# A nanobody against a cyanobacterial Tox-PL-2 domain

The surface this nanobody covered on its target, a Tox-PL-2 domain-containing protein from Cyanophyceae, was made of loops. They offered a hydrophobic patch built around a phenylalanine and a leucine, along with several aspartates, two arginines and backbone groups available for hydrogen bonding. All structures and binding outcomes described here were computed, not measured.

Target sequence: MERQEEIWQAVGRITINYPLLECDKCALTVMRWLKKRGIEAKILRLRTKRRSENFVTSDRYGLDESITENGTHYGVEVMGKVFDNLSAEGLSREDWIKDFDCLSGAFVVEELTSL

Starting nanobody: EVQLVESGGGLVQPGGSLRLSCAASGFNLGDGNYIGWVRRAPGKGEELVAYLLTKNGKTDYADSVKGRFTISADISKNTAYLQMNSLRVEDTAVYYCAKKSLSPADRRTHWGQGTLVTVSS

This is the structural model for those sequences.
């Protein structure tokens, strides 16, 4: 088992413990866990392009409800995979972004060093 | 064939009310859709004013219309509605119904032809 896979699995065990509307707290906990271990990572912020558009659906979570109340969702990218509170497995950045949809179909994705 | 047909637009005085309808055909509203209302006014961009997820009935609104507009759906009639109260001159626009399936197999947004709402004394 590669050291990289062990880190990914450990991150996934953290993220699955966070309920739907706590993606920001999930991201902060994961970042702190990684920083303690000297592992570089980034927060990815996905948000709807339109300010008034607050609902986002996720293919991983299920298509019947929004995974956010403010059009914003966070993940942590570590060693080429993005992790969030919606699943224990990480996704490539491309697949992570494609997992989400909204009525307009328009998102902005930004890299952050902190929340 | 997916079709959305809006009705209920017209001329109304400030402070008045209108109810817009969006009759859907070619799909069932209850099968997991975003449905919503977008408006375009002359010299202004597009504004998403109200929308809902049809499976769970959750709704959301633009700040500009919160407390005045109500979106709803009647699944048995396959129709969505926009109740517009306390209308203002700045609500003057063409209002379009829009729909997007929640299925990843079809991420296209479908649009109605629009219905004109004019708010004026």
């Amino acid at each position: 088992m590669e050291r990289q896979e062990e880190i990914w699995q450990a991150v996934g065990r953290i993220t699955i413990n966070y309920p739907l509307l706590e993606c920001d707290k999930c991201a902060l906990t994961v970042m702190r866990w990684l920083k303690k271990r000297g592992i570089e990572a980034k927060i990815l912020r996905l948000r709807t392009k339109r300010r008034s558009e607050n609902f986002v659906t996720s293919d991983r979570y299920g298509l019947d409800e929004s995974i956010t109340e403010n059009g914003t969702h966070y993940g942590v990218e570590v060693m080429g995979k993005v992790f969030d509170n919606l699943s224990a497995e990480g996704l490539s950045r491309e697949d992570w972004i494609k997992d989400f949809d909204c009525l307009s179909g328009a998102f902005v994705v930004e890299e952050l060093t902190s929340l | 064939e997916v079709q959305l047909v809006e009705s209920g637009g017209g001329l109304v005085q400030p402070g008045g009310s209108l109810r817009l309808s969006c009759a859907a055909s070619g799909f069932n509203l209850g099968d997991g859709n975003y449905i919503g209302w977008v408006r375009r006014a002359p010299g202004k961009g597009e504004e998403l004013v109200a929308y809902l997820l049809t499976k769970n009935g959750k709704t959301d609104y633009a700040d500009s219309v919160k407390g005045r507009f109500t979106i709803s759906a009647d699944i048995s009639k396959n129709t969505a509605y926009l109740q517009m109260n306390s209308l203002r001159v700045e609500d003057t626009a063409v209002y379009y119904c829009a729909k997007k399936s929640l299925s990843p197999a079809d991420r296209r947004t479908h649009w109605g032809q629009g219905t004109l709402v004019t708010v004026s004394s």

Numbering is sequential along each chain and follows no antibody scheme. Every substitution was made in the nanobody, and each variant was compared with the parent sequence, meaning the best design up to that point.

## CDR2 and CDR1 at the hydrophobic patch

The first variant had asparagine in place of Tyr51 and leucine in place of Lys55, both in CDR2. Tyr51 had rested against target Glu53, Phe55 and Leu103 and hydrogen-bonded to the target backbone at Asn54 and Phe55, while Lys55 had touched target Asp64. In summary, the pair was a predicted improvement and was carried forward.

Asn51 touched only target Phe55, and Leu55 hardly reached target Asp64. However, the binder's Leu48 gained a backbone-to-backbone hydrogen bond with target Arg51, and its Ala98 met target Leu103. Removing the ring may have let neighbouring surfaces settle closer, though neither substitution was tested alone.

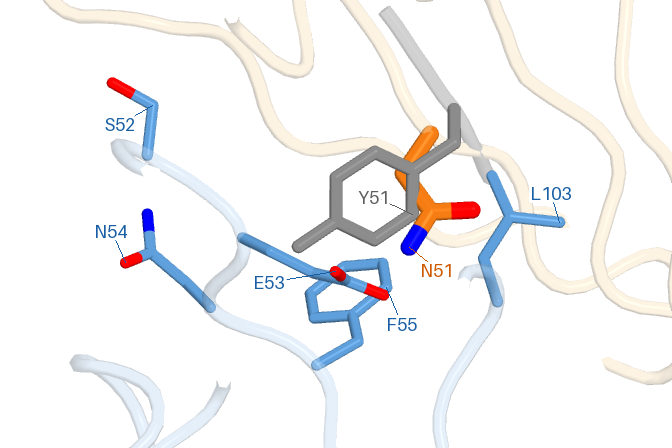
Asparagine (orange) in place of Tyr51 (gray), with target Ser52, Glu53, Asn54, Phe55 and Leu103 in blue. Here and below, any dashes link polar atoms that lie close in one sampled model; the text follows the consensus of the predictions, so the two can differ.

Next came isoleucine in place of Tyr34 in CDR1 and serine in place of Thr109 in CDR3. Tyr34 had contacted target Thr57, Asp101, Cys102 and Leu103, hydrogen-bonding to the first two, and Thr109 had bonded to the target backbone at Leu103 and Ser104. According to the prediction, the binder held the target about as well as before, so the parent sequence stayed. Ile34 still touched target Cys102 and Leu103, and Ser109 kept the bond to Leu103, suggesting that the tyrosine's hydrogen bonds were dispensable.

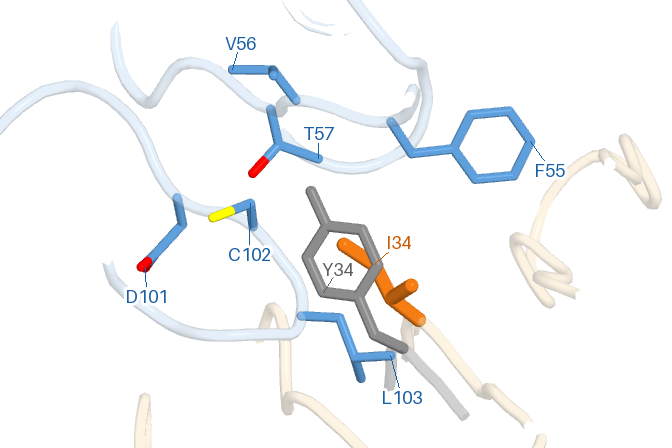
Isoleucine in place of Tyr34, near target Thr57, Asp101, Cys102 and Leu103.

## Around the target's Asp101 and Asp64 loops

Histidine in place of Lys100 was combined with leucine in place of Thr109. Lys100, in CDR3, had formed a salt bridge with target Asp101, lain against target Leu103 and bonded to the backbone of target Cys102. Thr109 had held the backbone just beyond. Here is what the pair did in the model: it lowered affinity sharply. No reliable binding arrangement emerged, perhaps because both a positive charge and a bonding hydroxyl were gone.

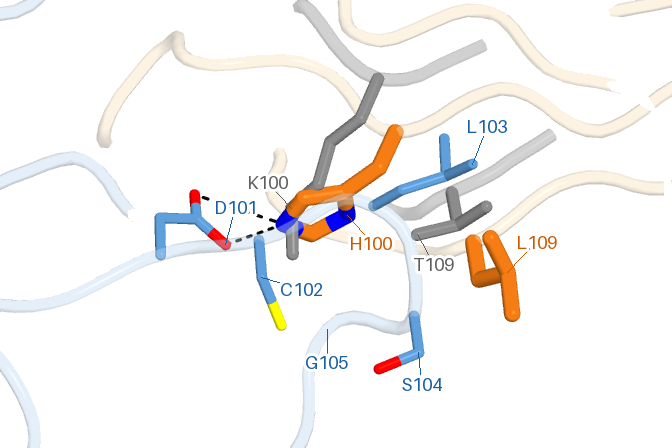
Histidine in place of Lys100 and leucine in place of Thr109, beside target Asp101 through Gly105.

Valine in place of Tyr34 removed the ring that had spanned target Thr57 and Asp101 through Leu103. This variant's predicted affinity was roughly maintained, and it was not adopted. Val34 touched only target Leu103, while the binder's Lys100 gained contact with target Cys102. A small hydrophobic side chain apparently sufficed.

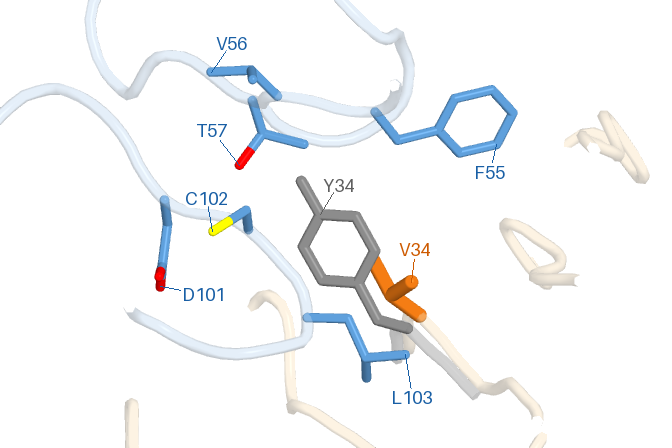
Valine in place of Tyr34, near target Thr57, Asp101, Cys102 and Leu103.

Isoleucine in place of Leu53 reshaped a CDR2 residue that had leaned on target Phe55. The prediction amounted to a neutral change, leaving the parent sequence in place. Ile53 kept that contact and added target Asp64, so either hydrophobic isomer seemed able to cover the aromatic ring.

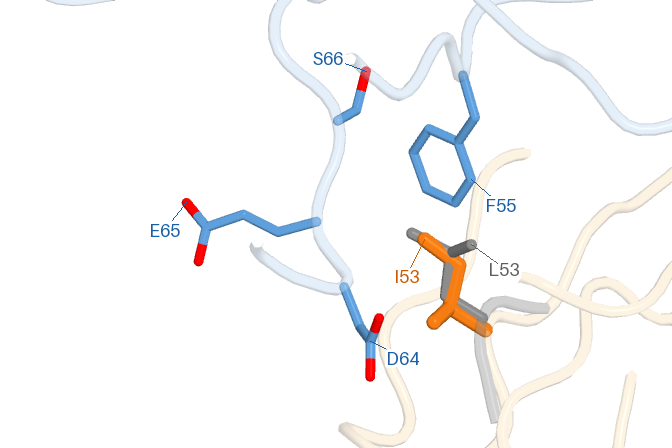
Isoleucine in place of Leu53, with target Phe55, Asp64, Glu65 and Ser66.

Also in CDR2, histidine was tried in place of Asn56, which had hydrogen-bonded to the backbone of target Asp64. The model rated the binder no better or worse at holding the target, and the substitution was set aside. His56 lay against Asp64 and bonded to it through its own backbone. Hydrogen bonds to target Arg51 and Ser104 were lost elsewhere, possibly cancelling the local gains.

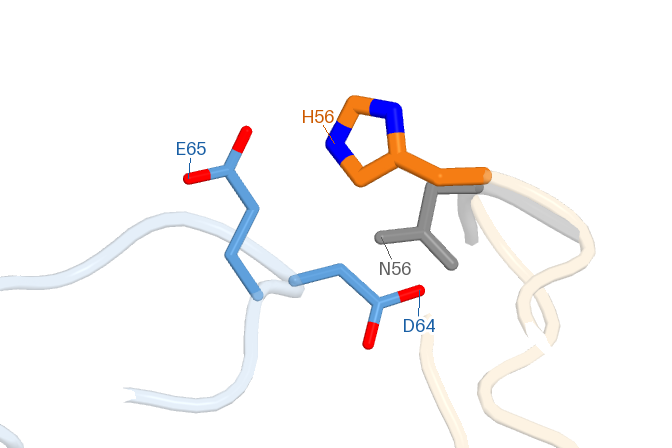
Histidine in place of Asn56, beside target Asp64 and Glu65.

## The CDR3 side of the interface

Tryptophan in place of Lys100 changed only the residue that had paired with target Asp101 and touched target Leu103. What this did to predicted affinity was to lower it greatly. The model could not place the nanobody with confidence. A bulky, neutral ring cannot form a salt bridge, which probably contributed to the loss.

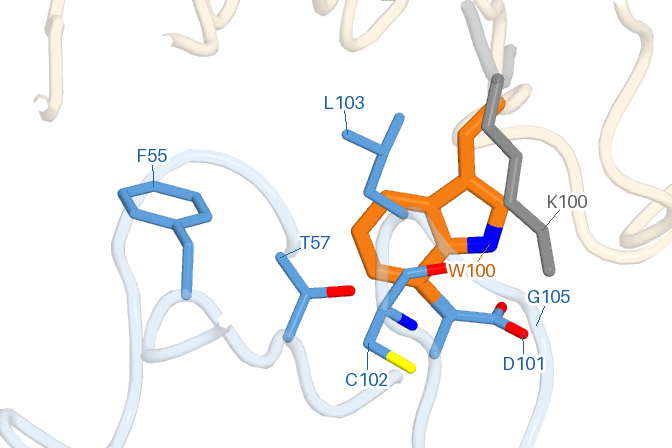
Tryptophan in place of Lys100, near target Phe55, Thr57, Asp101, Cys102 and Leu103.

Another variant had isoleucine in place of Lys100 and phenylalanine in place of Thr109, residues that together had contacted target Asp101 through Ser104. Its computed affinity decreased steeply, and no dependable complex was found. Hydrophobic bulk seemed a poor replacement for the polar contacts to this loop.

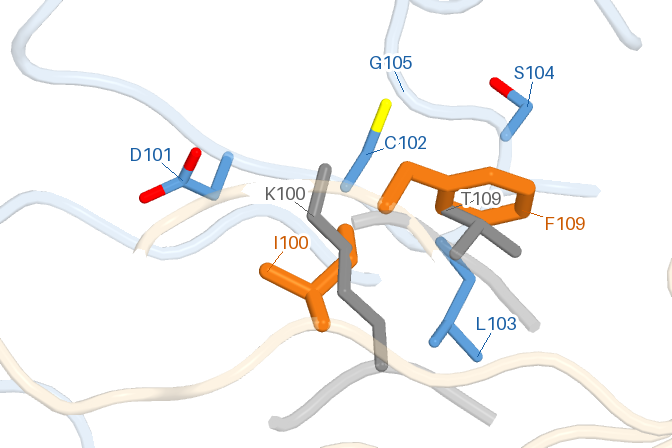
Isoleucine in place of Lys100 and phenylalanine in place of Thr109, beside target Asp101 through Gly105.

Leucine in place of Lys58, a CDR2 residue that had only grazed target Phe55, came with aspartate in place of Lys100, the partner of target Asp101. In summary, this was a large predicted setback. The binding geometry was uncertain, but aspartate would be expected to repel Asp101. Leu58's share was unknown, although every replacement of Lys100 had removed the positive charge and fared badly.

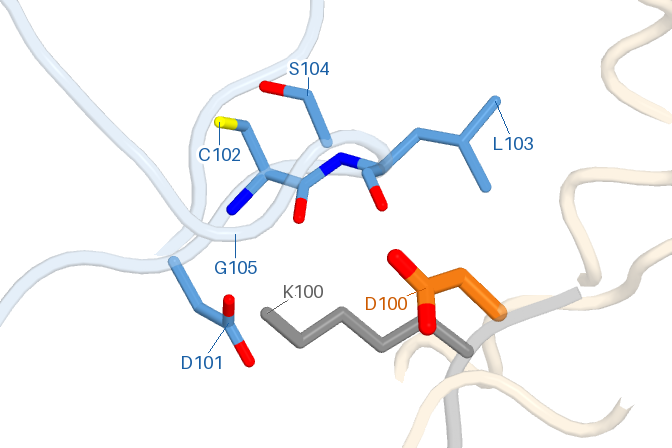
Aspartate in place of Lys100, beside target Asp101 through Gly105.

Histidine in place of Thr109 altered the residue bonded to the target backbone at Leu103 and Ser104. According to the prediction, it made the binder worse at holding the target. His109 kept both bonds and pressed against Ser104, but the binder lost hydrogen bonds to target Arg51 and Cys102, along with Ala98's contact with target Leu103. The larger ring may have nudged the surrounding interface out of position.

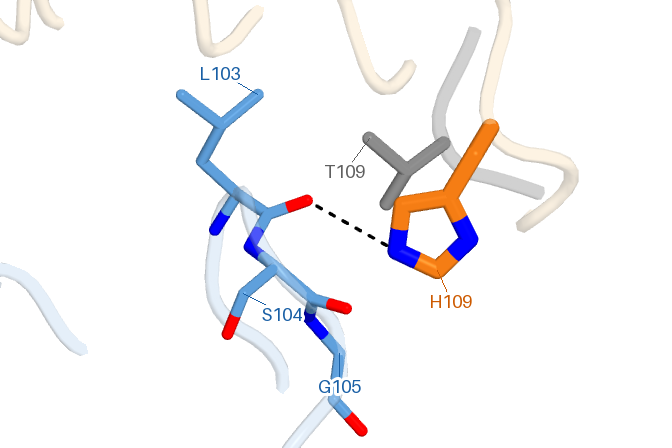
Histidine in place of Thr109, with target Leu103, Ser104 and Gly105.

Valine in place of Ala98 and phenylalanine in place of Leu102 enlarged CDR3 residues that had touched target Leu103 and Leu63, respectively. Their joint effect was to lower modelled affinity. Both contacts survived, and Phe102 also reached target Thr57, while the binder's Tyr34 lost its packing against target Thr57 and Asp101. Crowding near Thr57 was a plausible cause, though the two substitutions were not separated.

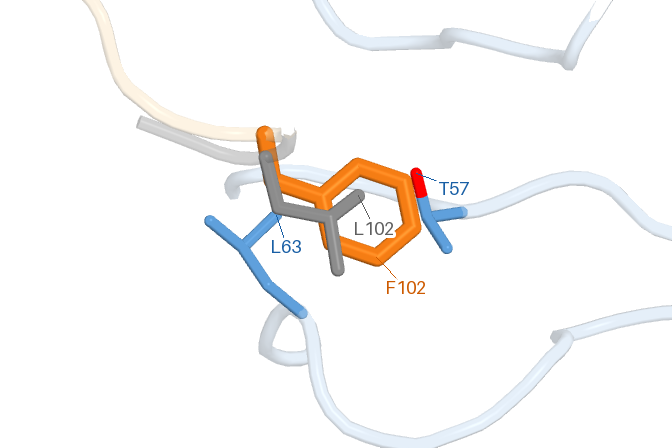
Phenylalanine in place of Leu102, with target Thr57 and Leu63.

## CDR1 and CDR2 around target Thr57 and Phe55

The parent sequence still carried only the Asn51 and Leu55 substitutions when it received tyrosine in place of Asn33, a CDR1 residue with no consistent target contact. This variant's predicted affinity increased, and it became the parent sequence. Tyr33 hydrogen-bonded to target Thr57 and Asp101 and lay against target Thr57 and Leu63. Its longer side chain probably bridged a gap that asparagine could not, offering a ring for packing and a hydroxyl for bonding.

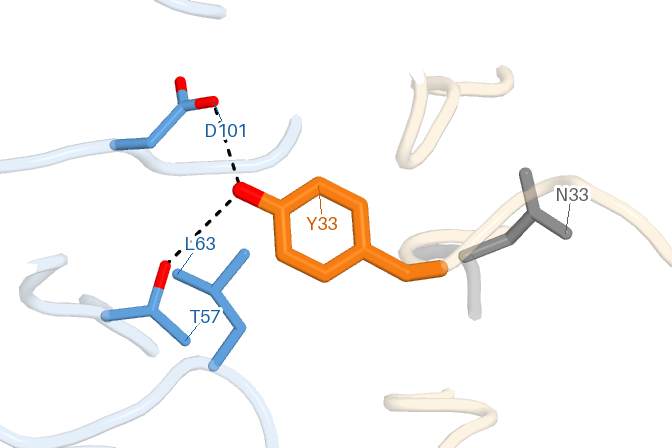
Tyrosine in place of Asn33, with target Thr57, Leu63 and Asp101.

Valine was then put in place of both Asn51 and Lys58. Asn51 had touched target Phe55 and Leu103 in this parent sequence, whereas Lys58 had merely brushed Phe55. Overall, the change was computed to be neutral and was not kept. Both valines met target Phe55, and Val51 retained target Leu103, but the binder's Tyr33 and Tyr34 each lost a hydrogen bond to target Thr57. Added packing may have balanced the lost bonds.

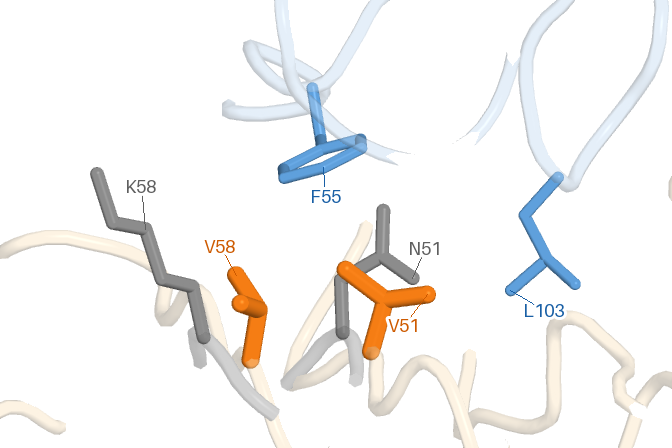
Valines in place of Asn51 and Lys58, with target Phe55 and Leu103.

Isoleucine in place of Leu52 changed a CDR2 residue that had made no lasting contact with the target. The prediction was that the binder held the target less well. Ile52 made no lasting contact either, so its own interactions did not explain the result. An indirect shift was possible, since the binder's Tyr33 lost its bond to target Thr57 and its contact with target Leu63.

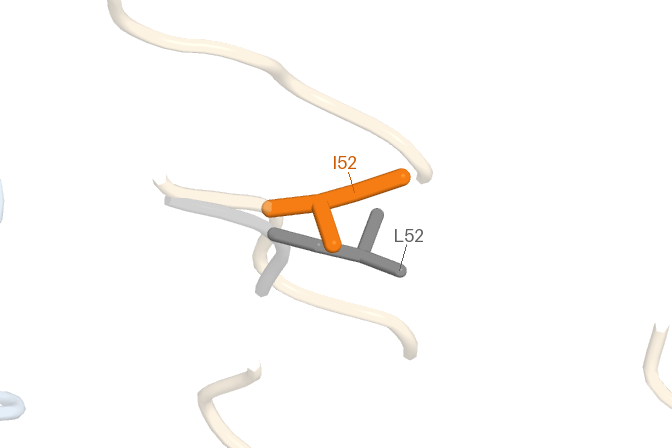
Isoleucine in place of Leu52, with no target residue close enough to be drawn.

In CDR1, serine in place of Asn28 accompanied methionine in place of Tyr34. Asn28 had no regular partner on the target. Tyr34 had touched target Phe55, Thr57, Cys102 and Leu103 and bonded to target Thr57 and Asp101. Here is what the pair did: it raised predicted affinity, and both substitutions were kept.

Ser28 likewise found no partner, while Met34 fitted against target Thr57, Cys102 and Leu103 without hydrogen bonds. Flexible, hydrophobic methionine may have matched this surface better than a rigid ring, although a contribution from Ser28 could not be excluded.

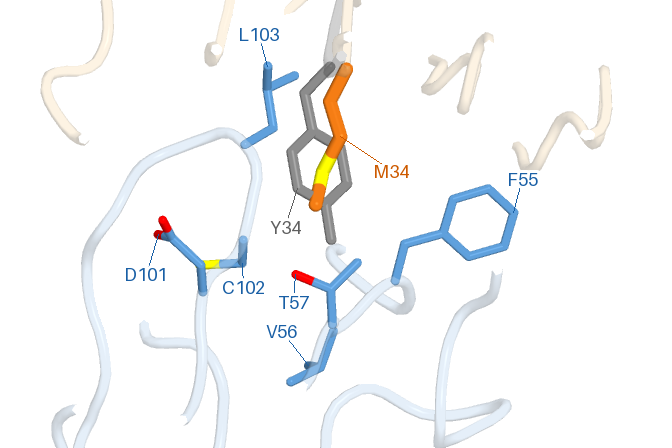
Methionine in place of Tyr34, near target Thr57, Asp101, Cys102 and Leu103.

Aspartate in place of Leu53 was paired with asparagine in place of Ala98. Leu53 had contacted target Phe55 and Glu65, and Ala98 had contacted target Leu103. The variant's predicted affinity decreased greatly, and the model settled on no trustworthy arrangement. Either substitution could have been responsible, since both put polar groups against hydrophobic residues, and Asp53 also brought negative charge near target Asp64 and Glu65.

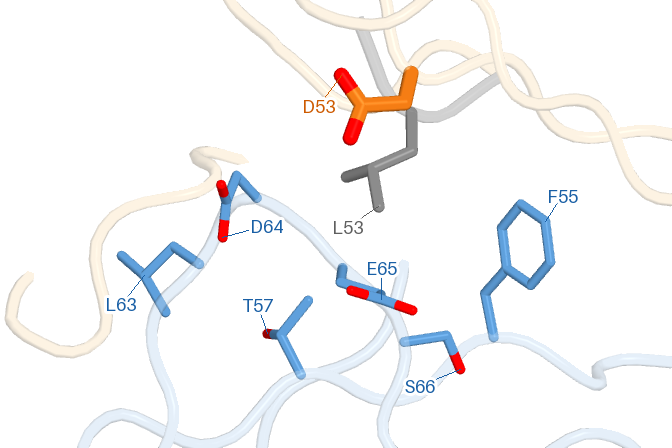
Aspartate in place of Leu53, laid onto the parent sequence's pose, near target Phe55, Thr57, Asp64 and Glu65.

Threonine in place of Leu53 came with tyrosine in place of Leu55. The former leucine had covered target Phe55 and Glu65, and the latter target Asp64. In summary, this was a predicted setback. Tyr55 kept the Asp64 contact, but Thr53 scarcely reached target Phe55, the binder's Asn51 lost that ring too, and its Asp60 lost a bond to target Asn54. Poorer coverage of the hydrophobic patch was a likely reason, though Tyr55 may have contributed.

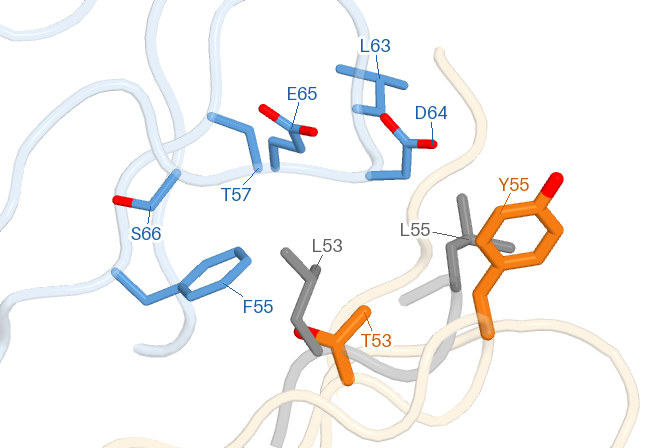
Threonine in place of Leu53 and tyrosine in place of Leu55, near target Phe55, Leu63, Asp64 and Glu65.

## The interface as a whole

The best design carried Ser28, Tyr33, Met34, Asn51 and Leu55, and was predicted to bind far better than the starting nanobody, with a confidently modelled interface.

Final sequence: EVQLVESGGGLVQPGGSLRLSCAASGFSLGDGYMIGWVRRAPGKGEELVANLLTLNGKTDYADSVKGRFTISADISKNTAYLQMNSLRVEDTAVYYCAKKSLSPADRRTHWGQGTLVTVSS

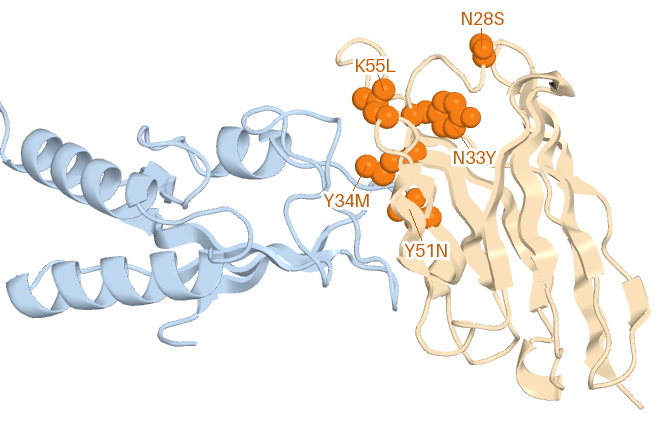
The final complex, with the target pale blue, the binder pale orange and the side chains that differ from the start shown as orange spheres.

The predictions favored positive charge facing the target's aspartates, above all Lys100 against target Asp101. Salt bridges from the binder's Arg107 to target Asp59 and Asp101, and from its Glu46 to target Arg50, also persisted but were never varied. Over target Phe55 and Leu103, the predictions favored moderately sized side chains: leucine or isoleucine at binder position 53, asparagine or valine at 51, methionine at 34 (tested alongside Ser28) and a small alanine at 98. Tyrosine at 33 helped when introduced, although it was not among the final model's steady contacts. Position 109 suited a small hydroxyl-bearing residue that could bond to the target backbone.

The predictions argued against replacing the binder's Lys100, enlarging its Thr109 or putting isoleucine in place of its Leu52. On the weaker evidence of paired substitutions, they also favored avoiding polar residues at position 53 and extra bulk at 98 and 102.